# Tuning a minibinder against a Eubacteriales Ig-like domain-containing protein

Target sequence: MTITLASGKKQVISVTVQKTTVRTTKITGLKSSVTVARNKKLTLKPVISPITSQEKVTYSSSNKKIATVSSSGVITGKKKGTAYITVKSGKIRKKVKVVVMS

Starting binder, 78 residues: SSLKEEILEAFQTYKEVFEEMVEEEEPNKKEIREMHKDFKGNRKDLMEDAKKEQSKELEKLIDEKFEKLNKKFEKFLS

Structure prediction before any mutation:
């Protein structure tokens, strides 16, 4: 598209319409710390915003000997101690401290 | 599948948690010191596992990852 400025100078503007990926802007619904008994489970329930986000939720554990986390956010206590879980969606991440009790 | 994947996941998770803690408006140094202690303990456990597998490659990986992140812990807590 060509436009003419008040000076009479012409400027070419290229306009492209592209599909916009809906990205995660926020993760809520997580406590900063949770407690789980050994051999018991606790399911994390993260809330992803916007609800239309196309970025999947992933989980990781700092120490699987103390606590594991499934791909669905189910924490299993393994051994008394402390581990950290990261909950991620796209570029957004949140930490959860997991205290495993006897 | 494996001990290598467990090592990499652990160090990446510690790194990400540490980065989030130090970027908080008011970092909690007591909690960061506690995590640093847990981090050093887990390094010891992972090193024992690497030695049981007789893998010098995994021992070297643990040492390299530990050195990098441990420097960041010590610098922040100094």
């Amino acid at each position: 598209m060509t436009i003419t400025l008040a000076s009479g100078k012409k400027q070419v503007i290229s306009v492209t319409v592209q599909k916009t990926t809906v990205r995660t802007t926020k993760i809520t619904g997580l406590k900063s710390s949770v407690t789980v008994a050994r051999n018991k489970k606790l399911t994390l329930k993260p809330v992803i915003s916007p609800i239309t986000s196309q970025e999947k939720v992933t989980y990781s554990s700092s120490n699987k000997k103390i606590a594991t986390v499934s791909s669905s956010g189910v924490i299993t206590g393994k051994k008394k101690g402390t581990a950290y879980i990261t909950v991620k969606s796209g570029k957004i991440r949140k930490k959860v401290k997991v205290v495993v009790m006897s | 599948s494996s001990l290598k994947e467990e090592i990499l996941e652990a160090f990446q998770t510690y790194k990400e948690v540490f980065e989030e803690m130090v970027e908080e408006e008011e970092p909690n140094k007591k909690e960061i010191r506690e995590m640093h202690k847990d981090f050093k303990g887990n390094r010891k456990d992972l090193m024992e596992d690497a030695k049981k597998e007789q893998s010098k490659e995994l021992e070297k990986l643990i040492d390299e990852k530990f050195e990098k992140l441990n420097k960041k812990f010590e610098k922040f807590l100094s």

The binder's first two helices face target strands bearing Y84, K88, R93, K95 and K97, plus S60, S61 and the adjoining S62–K65 loop. All structures and outcomes here come from computation, not experiment.

Each step makes one or more swaps in the incumbent, the best design so far. Residues belong to the binder unless marked as the target's.

## The strand face

Step 1. E20 contacts target K94 and K95, and M35 rests on target Y84. True or false: E20Y/M35R is predicted to bind less tightly than the starting design?

Result: True, by a wide margin. No reliable pose emerges, so neither contacts nor a single swap can be blamed.

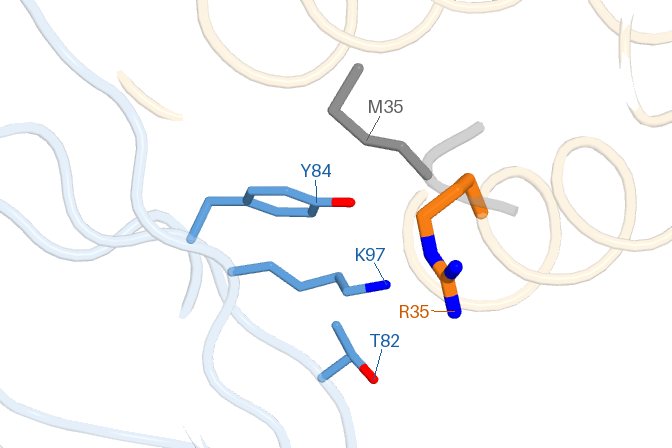
M35R is shown near target T82, Y84 and K97, with the old side chain gray, the new one orange and target residues blue. Here and below, any dashes link polar atoms that lie close in one sampled model; some don't hold up in repeat predictions, and the text doesn't count them.

Step 2. T13 hydrogen-bonds to target S60 and lies against target S61 and S62. Does T13N compromise predicted binding?

Result: Yes, severely. Asparagine only grazes these serines, suggesting that polarity alone cannot replace threonine's fit.

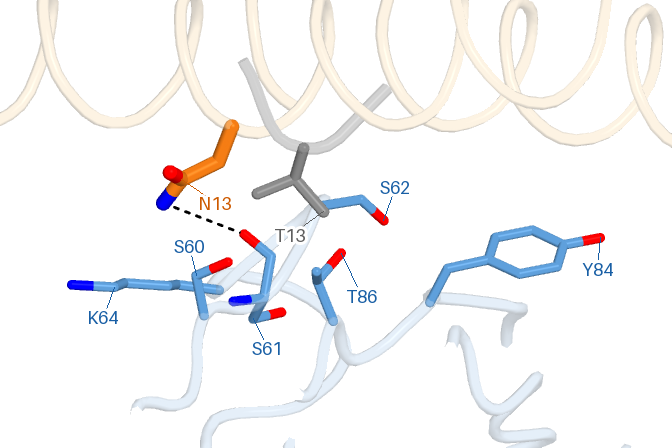
T13N is shown with target S60, S61, S62, K64, Y84 and T86.

Step 3. E20 hydrogen-bonds to the backbone of target K95. Quick check on E20D: predicted gain, loss, or wash?

Result: Gain, and E20D is kept. The shorter acid trades that bond for a salt bridge with target R93, possibly a better use of its charge.

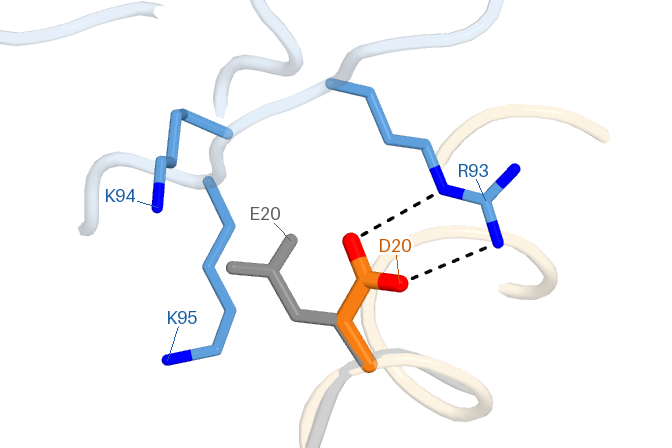
E20D is shown with target R93, K94 and K95.

Step 4. T13 bonds to target S60, while M21 leans on target K95. Assume T13I/M21Y is introduced: is binding predicted to drop?

Result: Yes, steeply. Both new residues keep their packing partners, but isoleucine lacks the hydroxyl for bonding to target S60. That may matter, though M21Y could contribute.

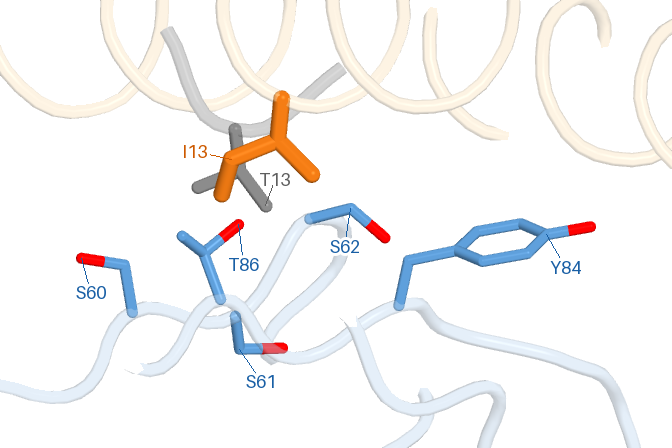
T13I is shown with target S60, S61, S62, Y84 and T86.

## The target loop and its flanks

Step 5. On helix 2, N42 bonds to the backbone of target S62 and touches target N63. Is N42R likely to harm binding?

Result: No, it is predicted to help, and it joins the incumbent. Arginine keeps both contacts and adds a hydrogen bond to target N63, while Y14 settles against target Y84. These gains plausibly outweigh repulsion from nearby target K65.

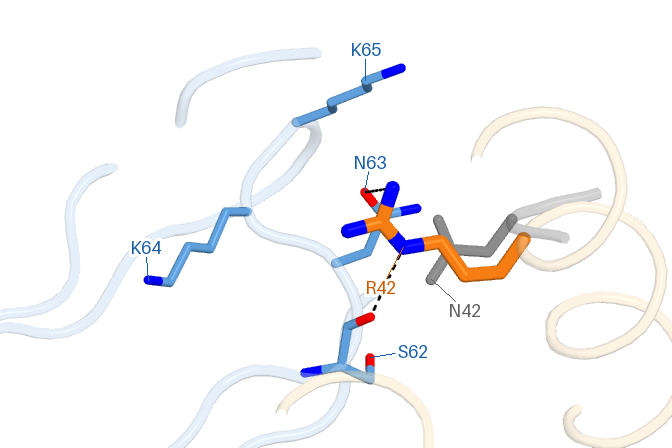
N42R is shown with target S62, N63, K64 and K65.

Step 6. Y14 now rests against target S62 and Y84. Would Y14H be a gain or a loss for binding?

Result: A large predicted loss. Histidine retains target S62 but loses target Y84, suggesting that the larger ring is needed to span both.

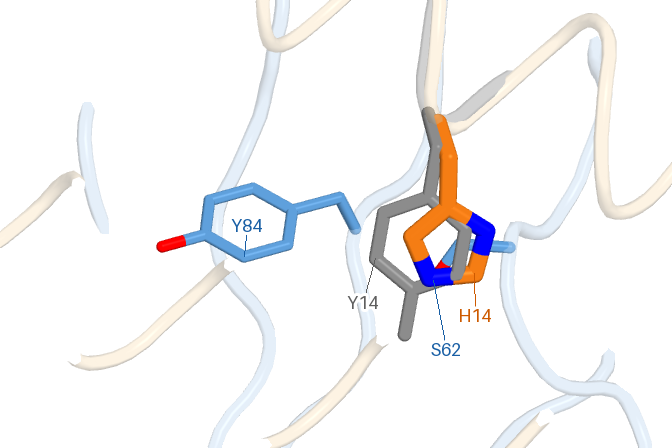
Y14H is shown with target S62 and Y84.

Step 7. E9 touches target S60, bonds to the backbone of target S61 and pairs with target K64. True or false: E9W is predicted to weaken binding?

Result: True, greatly. The model finds no dependable pose. A bulky, uncharged ring probably cannot stand in for this polar network.

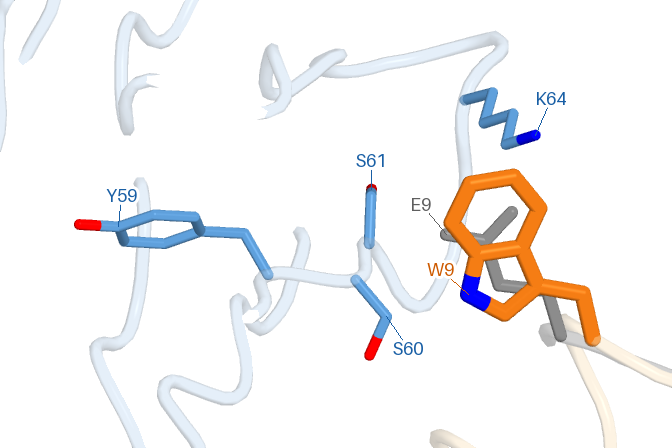
E9W is shown with target Y59, S60, S61 and K64.

## Along helix 1 and across to helix 2

Step 8. D20 pairs with target R93 and touches target K95, while E64, on helix 3, makes no lasting contact. Does D20M/E64K compromise predicted binding?

Result: No, it improves it, and both swaps carry forward. M20 lies along target R93, K94 and K95, and E23 takes over the bridge to target R93. Methionine may suit the hydrocarbon stems of these basic residues. Binder K64 has no steady partner, but neither swap is tested alone.

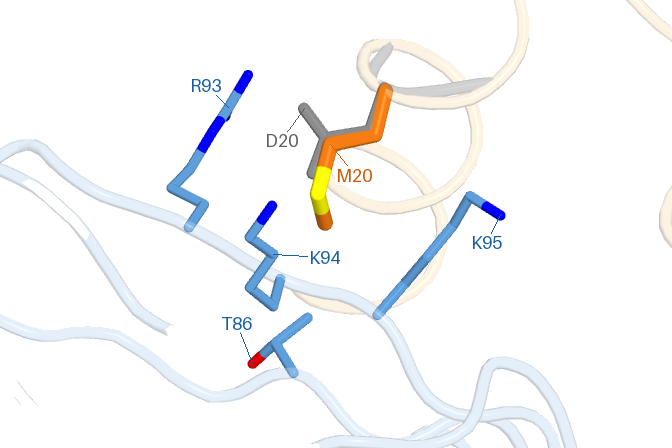
D20M is shown with target T86, R93, K94 and K95.

Step 9. Y14 still spans target S62 and Y84. Quick check on Y14Q: predicted gain, loss, or wash?

Result: A heavy loss. Glutamine merely brushes target S62 and, like histidine, misses target Y84, again pointing to the value of tyrosine's packing.

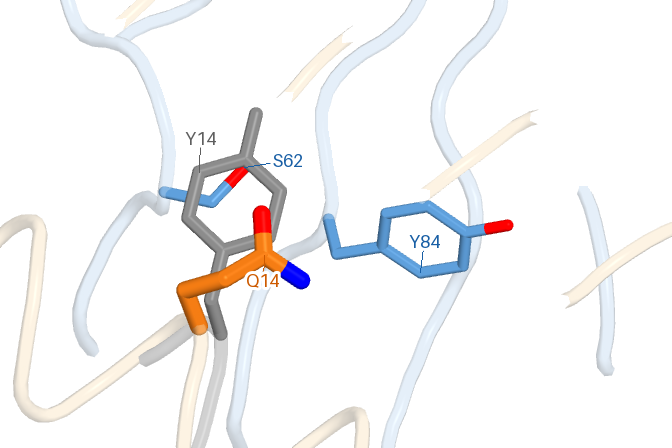
Y14Q is shown with target S62 and Y84.

Step 10. E9 engages target S60, S61 and K64, and M20 covers target R93 to K95. Assume E9V/M20R is introduced: is binding predicted to drop?

Result: Yes, sharply. Valine loses the hydrogen bond and salt bridge, while arginine puts positive charge beside target R93. Either could be responsible.

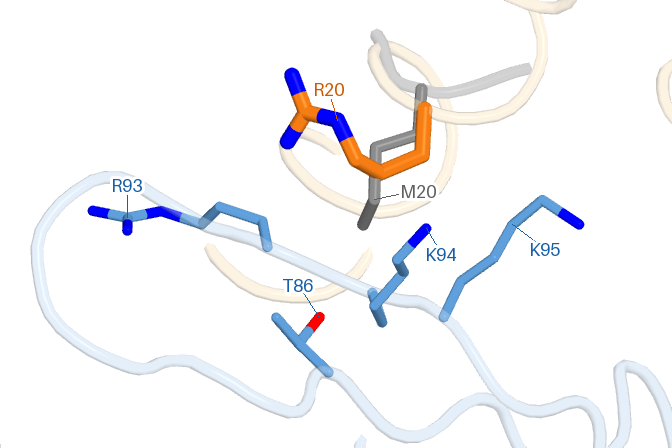
M20R is shown with target T86, R93, K94 and K95.

Step 11. V17 sits against target Y84 and K95, and R42 bonds to target S62 and N63. Is V17L/R42Q likely to harm binding?

Result: Yes, the predicted harm is large. Leucine keeps valine's partners, whereas glutamine touches target N63 without either hydrogen bond. The missing bonds or leucine's extra bulk could explain it.

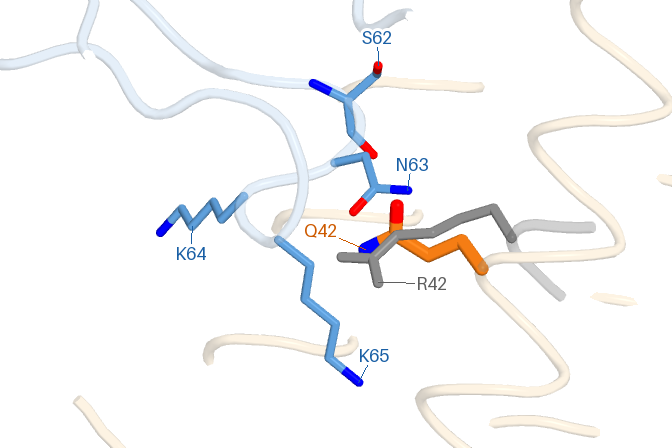
R42Q is shown with target S62, N63, K64 and K65.

## The charged contacts

Step 12. E16 pairs with target K88, and E19 with target R93. Would E16D/E19D be a gain or a loss for predicted binding?

Result: Neither, so the incumbent stays. D16 bridges target K88 and R93, perhaps compensating as D19 draws away from the latter.

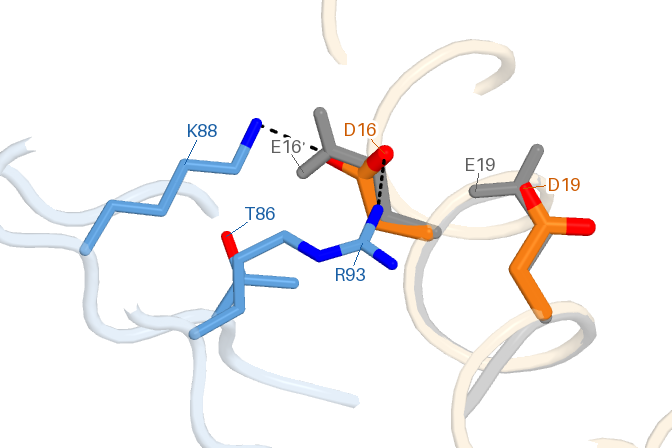
E16D/E19D is shown with target T86, K88 and R93.

Step 13. E24, in the loop after helix 1, forms a salt bridge with target K95. True or false: E24W is predicted to bind less tightly than the incumbent?

Result: True, far less tightly. Tryptophan finds no stable contact, so the bridge appears to be given up for nothing.

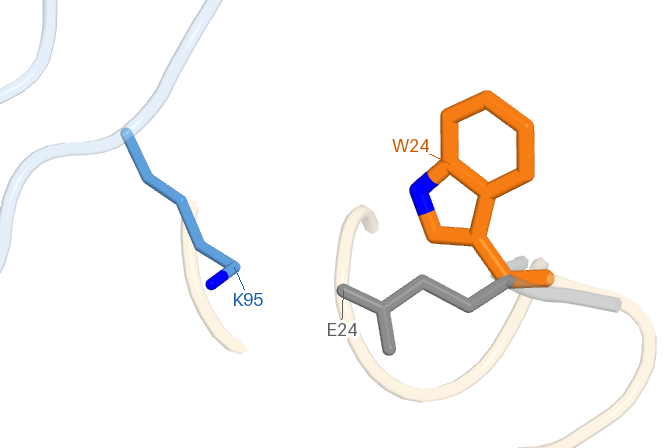
E24W is shown with target K95.

Step 14. R42 hydrogen-bonds to target S62 and N63, close to target K65. Does R42F compromise predicted binding?

Result: Yes, it does. Phenylalanine touches target N63 but cannot make those bonds, which seem worth more than relief from charge repulsion.

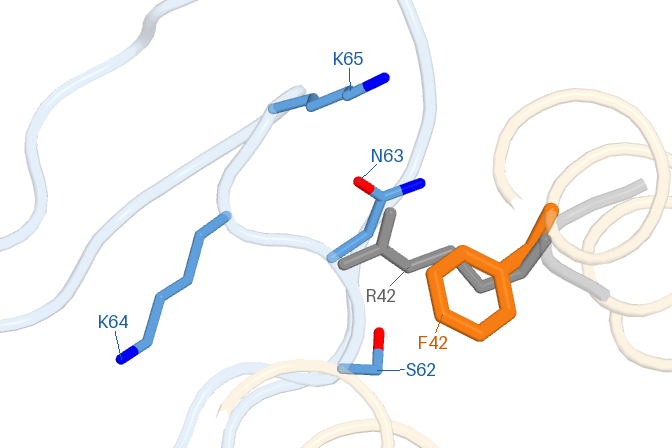
R42F is shown with target S62, N63, K64 and K65.

Step 15. E16 both lies against and pairs with target K88. Quick check on E16D alone: predicted gain, loss, or wash?

Result: Wash, and E16 stays. Aspartate gives up the packing but bridges target K88 and R93, apparently an even trade.

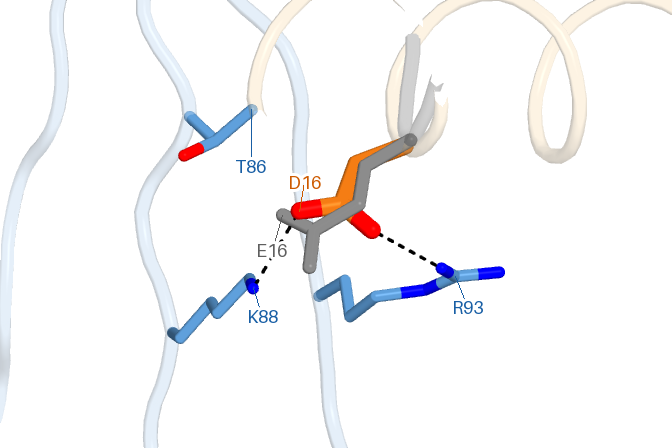
E16D is shown with target T86, K88 and R93.

## The target serines and outlying lysines

Step 16. A10 skims target S61 and S62, and E34, on helix 2, pairs with target K97. Assume A10K/E34K is introduced: is binding predicted to drop?

Result: Yes, drastically, with no trustworthy pose. Crowding at position 10 and added positive charge facing a basic surface are both possible causes.

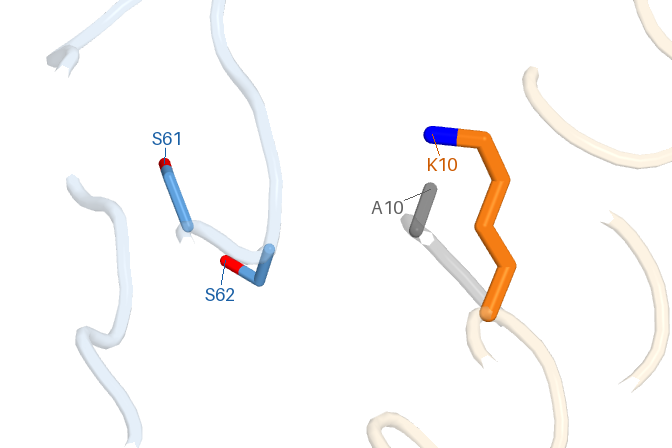
A10K is shown with target S61 and S62.

Step 17. E34 has target K97 as its salt-bridge partner. Is E34A likely to harm binding?

Result: No, it is predicted to be about neutral, and E34 stays. Alanine makes no steady contact, so this bridge seems dispensable. Whether a positive charge is tolerated here remains open.

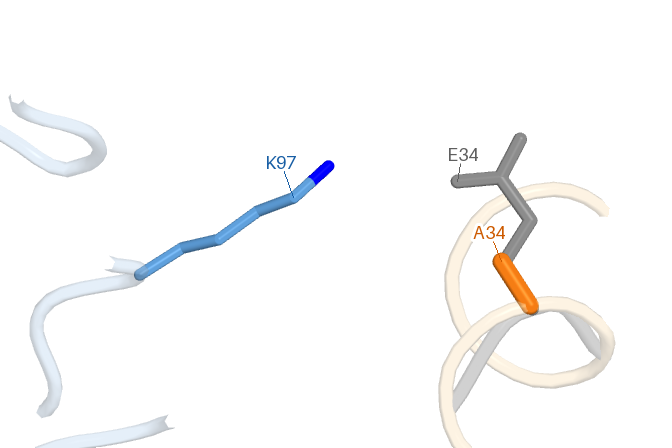
E34A is shown with target K97.

Step 18. E9 pairs with target K64, and E24 with target K95. Would E9H/E24K be a gain or a loss for binding?

Result: A large predicted loss. Histidine scarcely reaches target S60, and lysine has no lasting partner. Losing both bridges probably hurts, even though E31 picks up target K95.

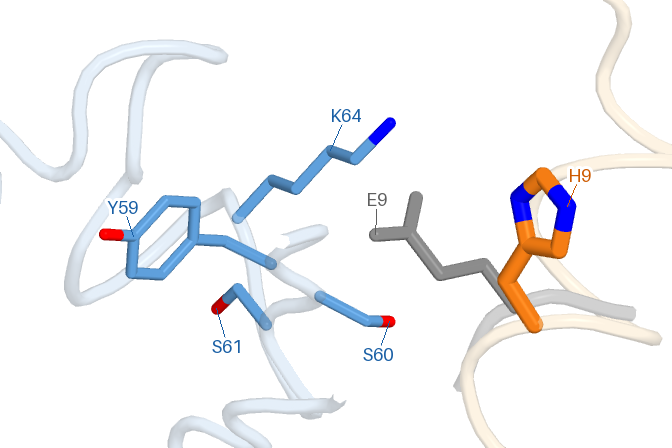
E9H is shown with target Y59, S60, S61 and K64.

Step 19. A10 makes only light contact with target S61 and S62. True or false: A10Q is predicted to weaken binding?

Result: True, by a lot. Glutamine bonds to the backbone of target S61, but E9 loses its own bond there and Y14 leaves target Y84. The larger side chain seems to displace its neighbours.

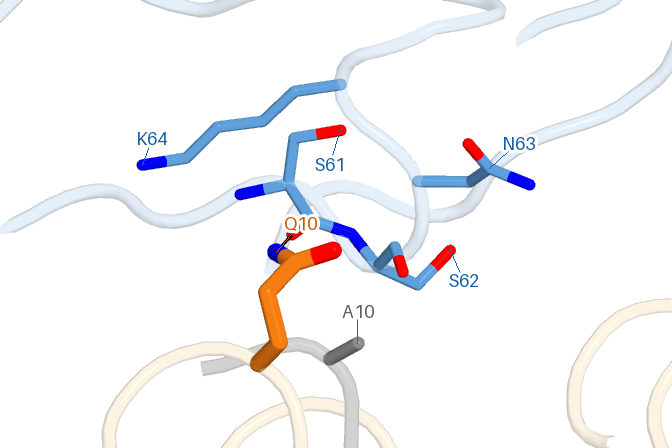
A10Q is shown with target S61, S62, N63 and K64.

## The whole interface

The best design carries E20M/N42R/E64K relative to the start. It is predicted to bind far better, with a confidently modelled interface.

Final sequence: SSLKEEILEAFQTYKEVFEMMVEEEEPNKKEIREMHKDFKGRRKDLMEDAKKEQSKELEKLIDKKFEKLNKKFEKFLS

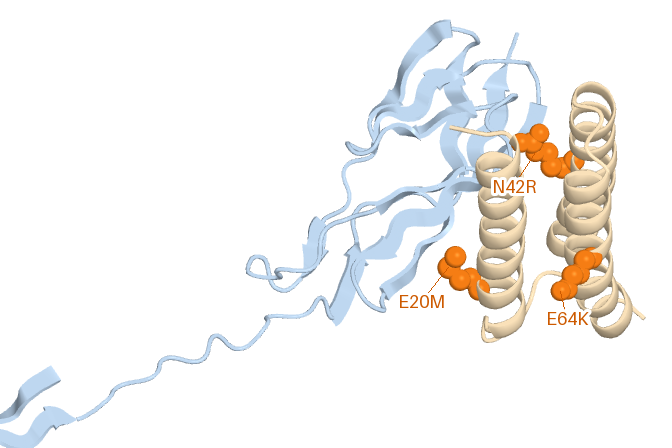
The final complex is shown with the target pale blue, the binder pale orange and side chains that differ from the start as orange spheres.

Around the target's serines and loop, the predictions favor a precise fit: glutamate at binder position 9, a small residue at 10, threonine's hydroxyl at 13, tyrosine at 14 reaching target Y84, and a hydrogen-bonding arginine at 42.

Along the basic strands, they favor nonpolar packing bordered by acids. V17, M20, M21 and M35 supply the packing in the best model, although their individual contributions are not isolated. An acid at 24 appears important, whereas 16 accepts either acid and 34 tolerates alanine.

The predictions argue against bulky aromatics in place of E9, E24 or R42, against shrinking Y14, and against enlarging A10. Designs that add positive charge facing target R93, K95 or K97 also fare badly, though always alongside another swap.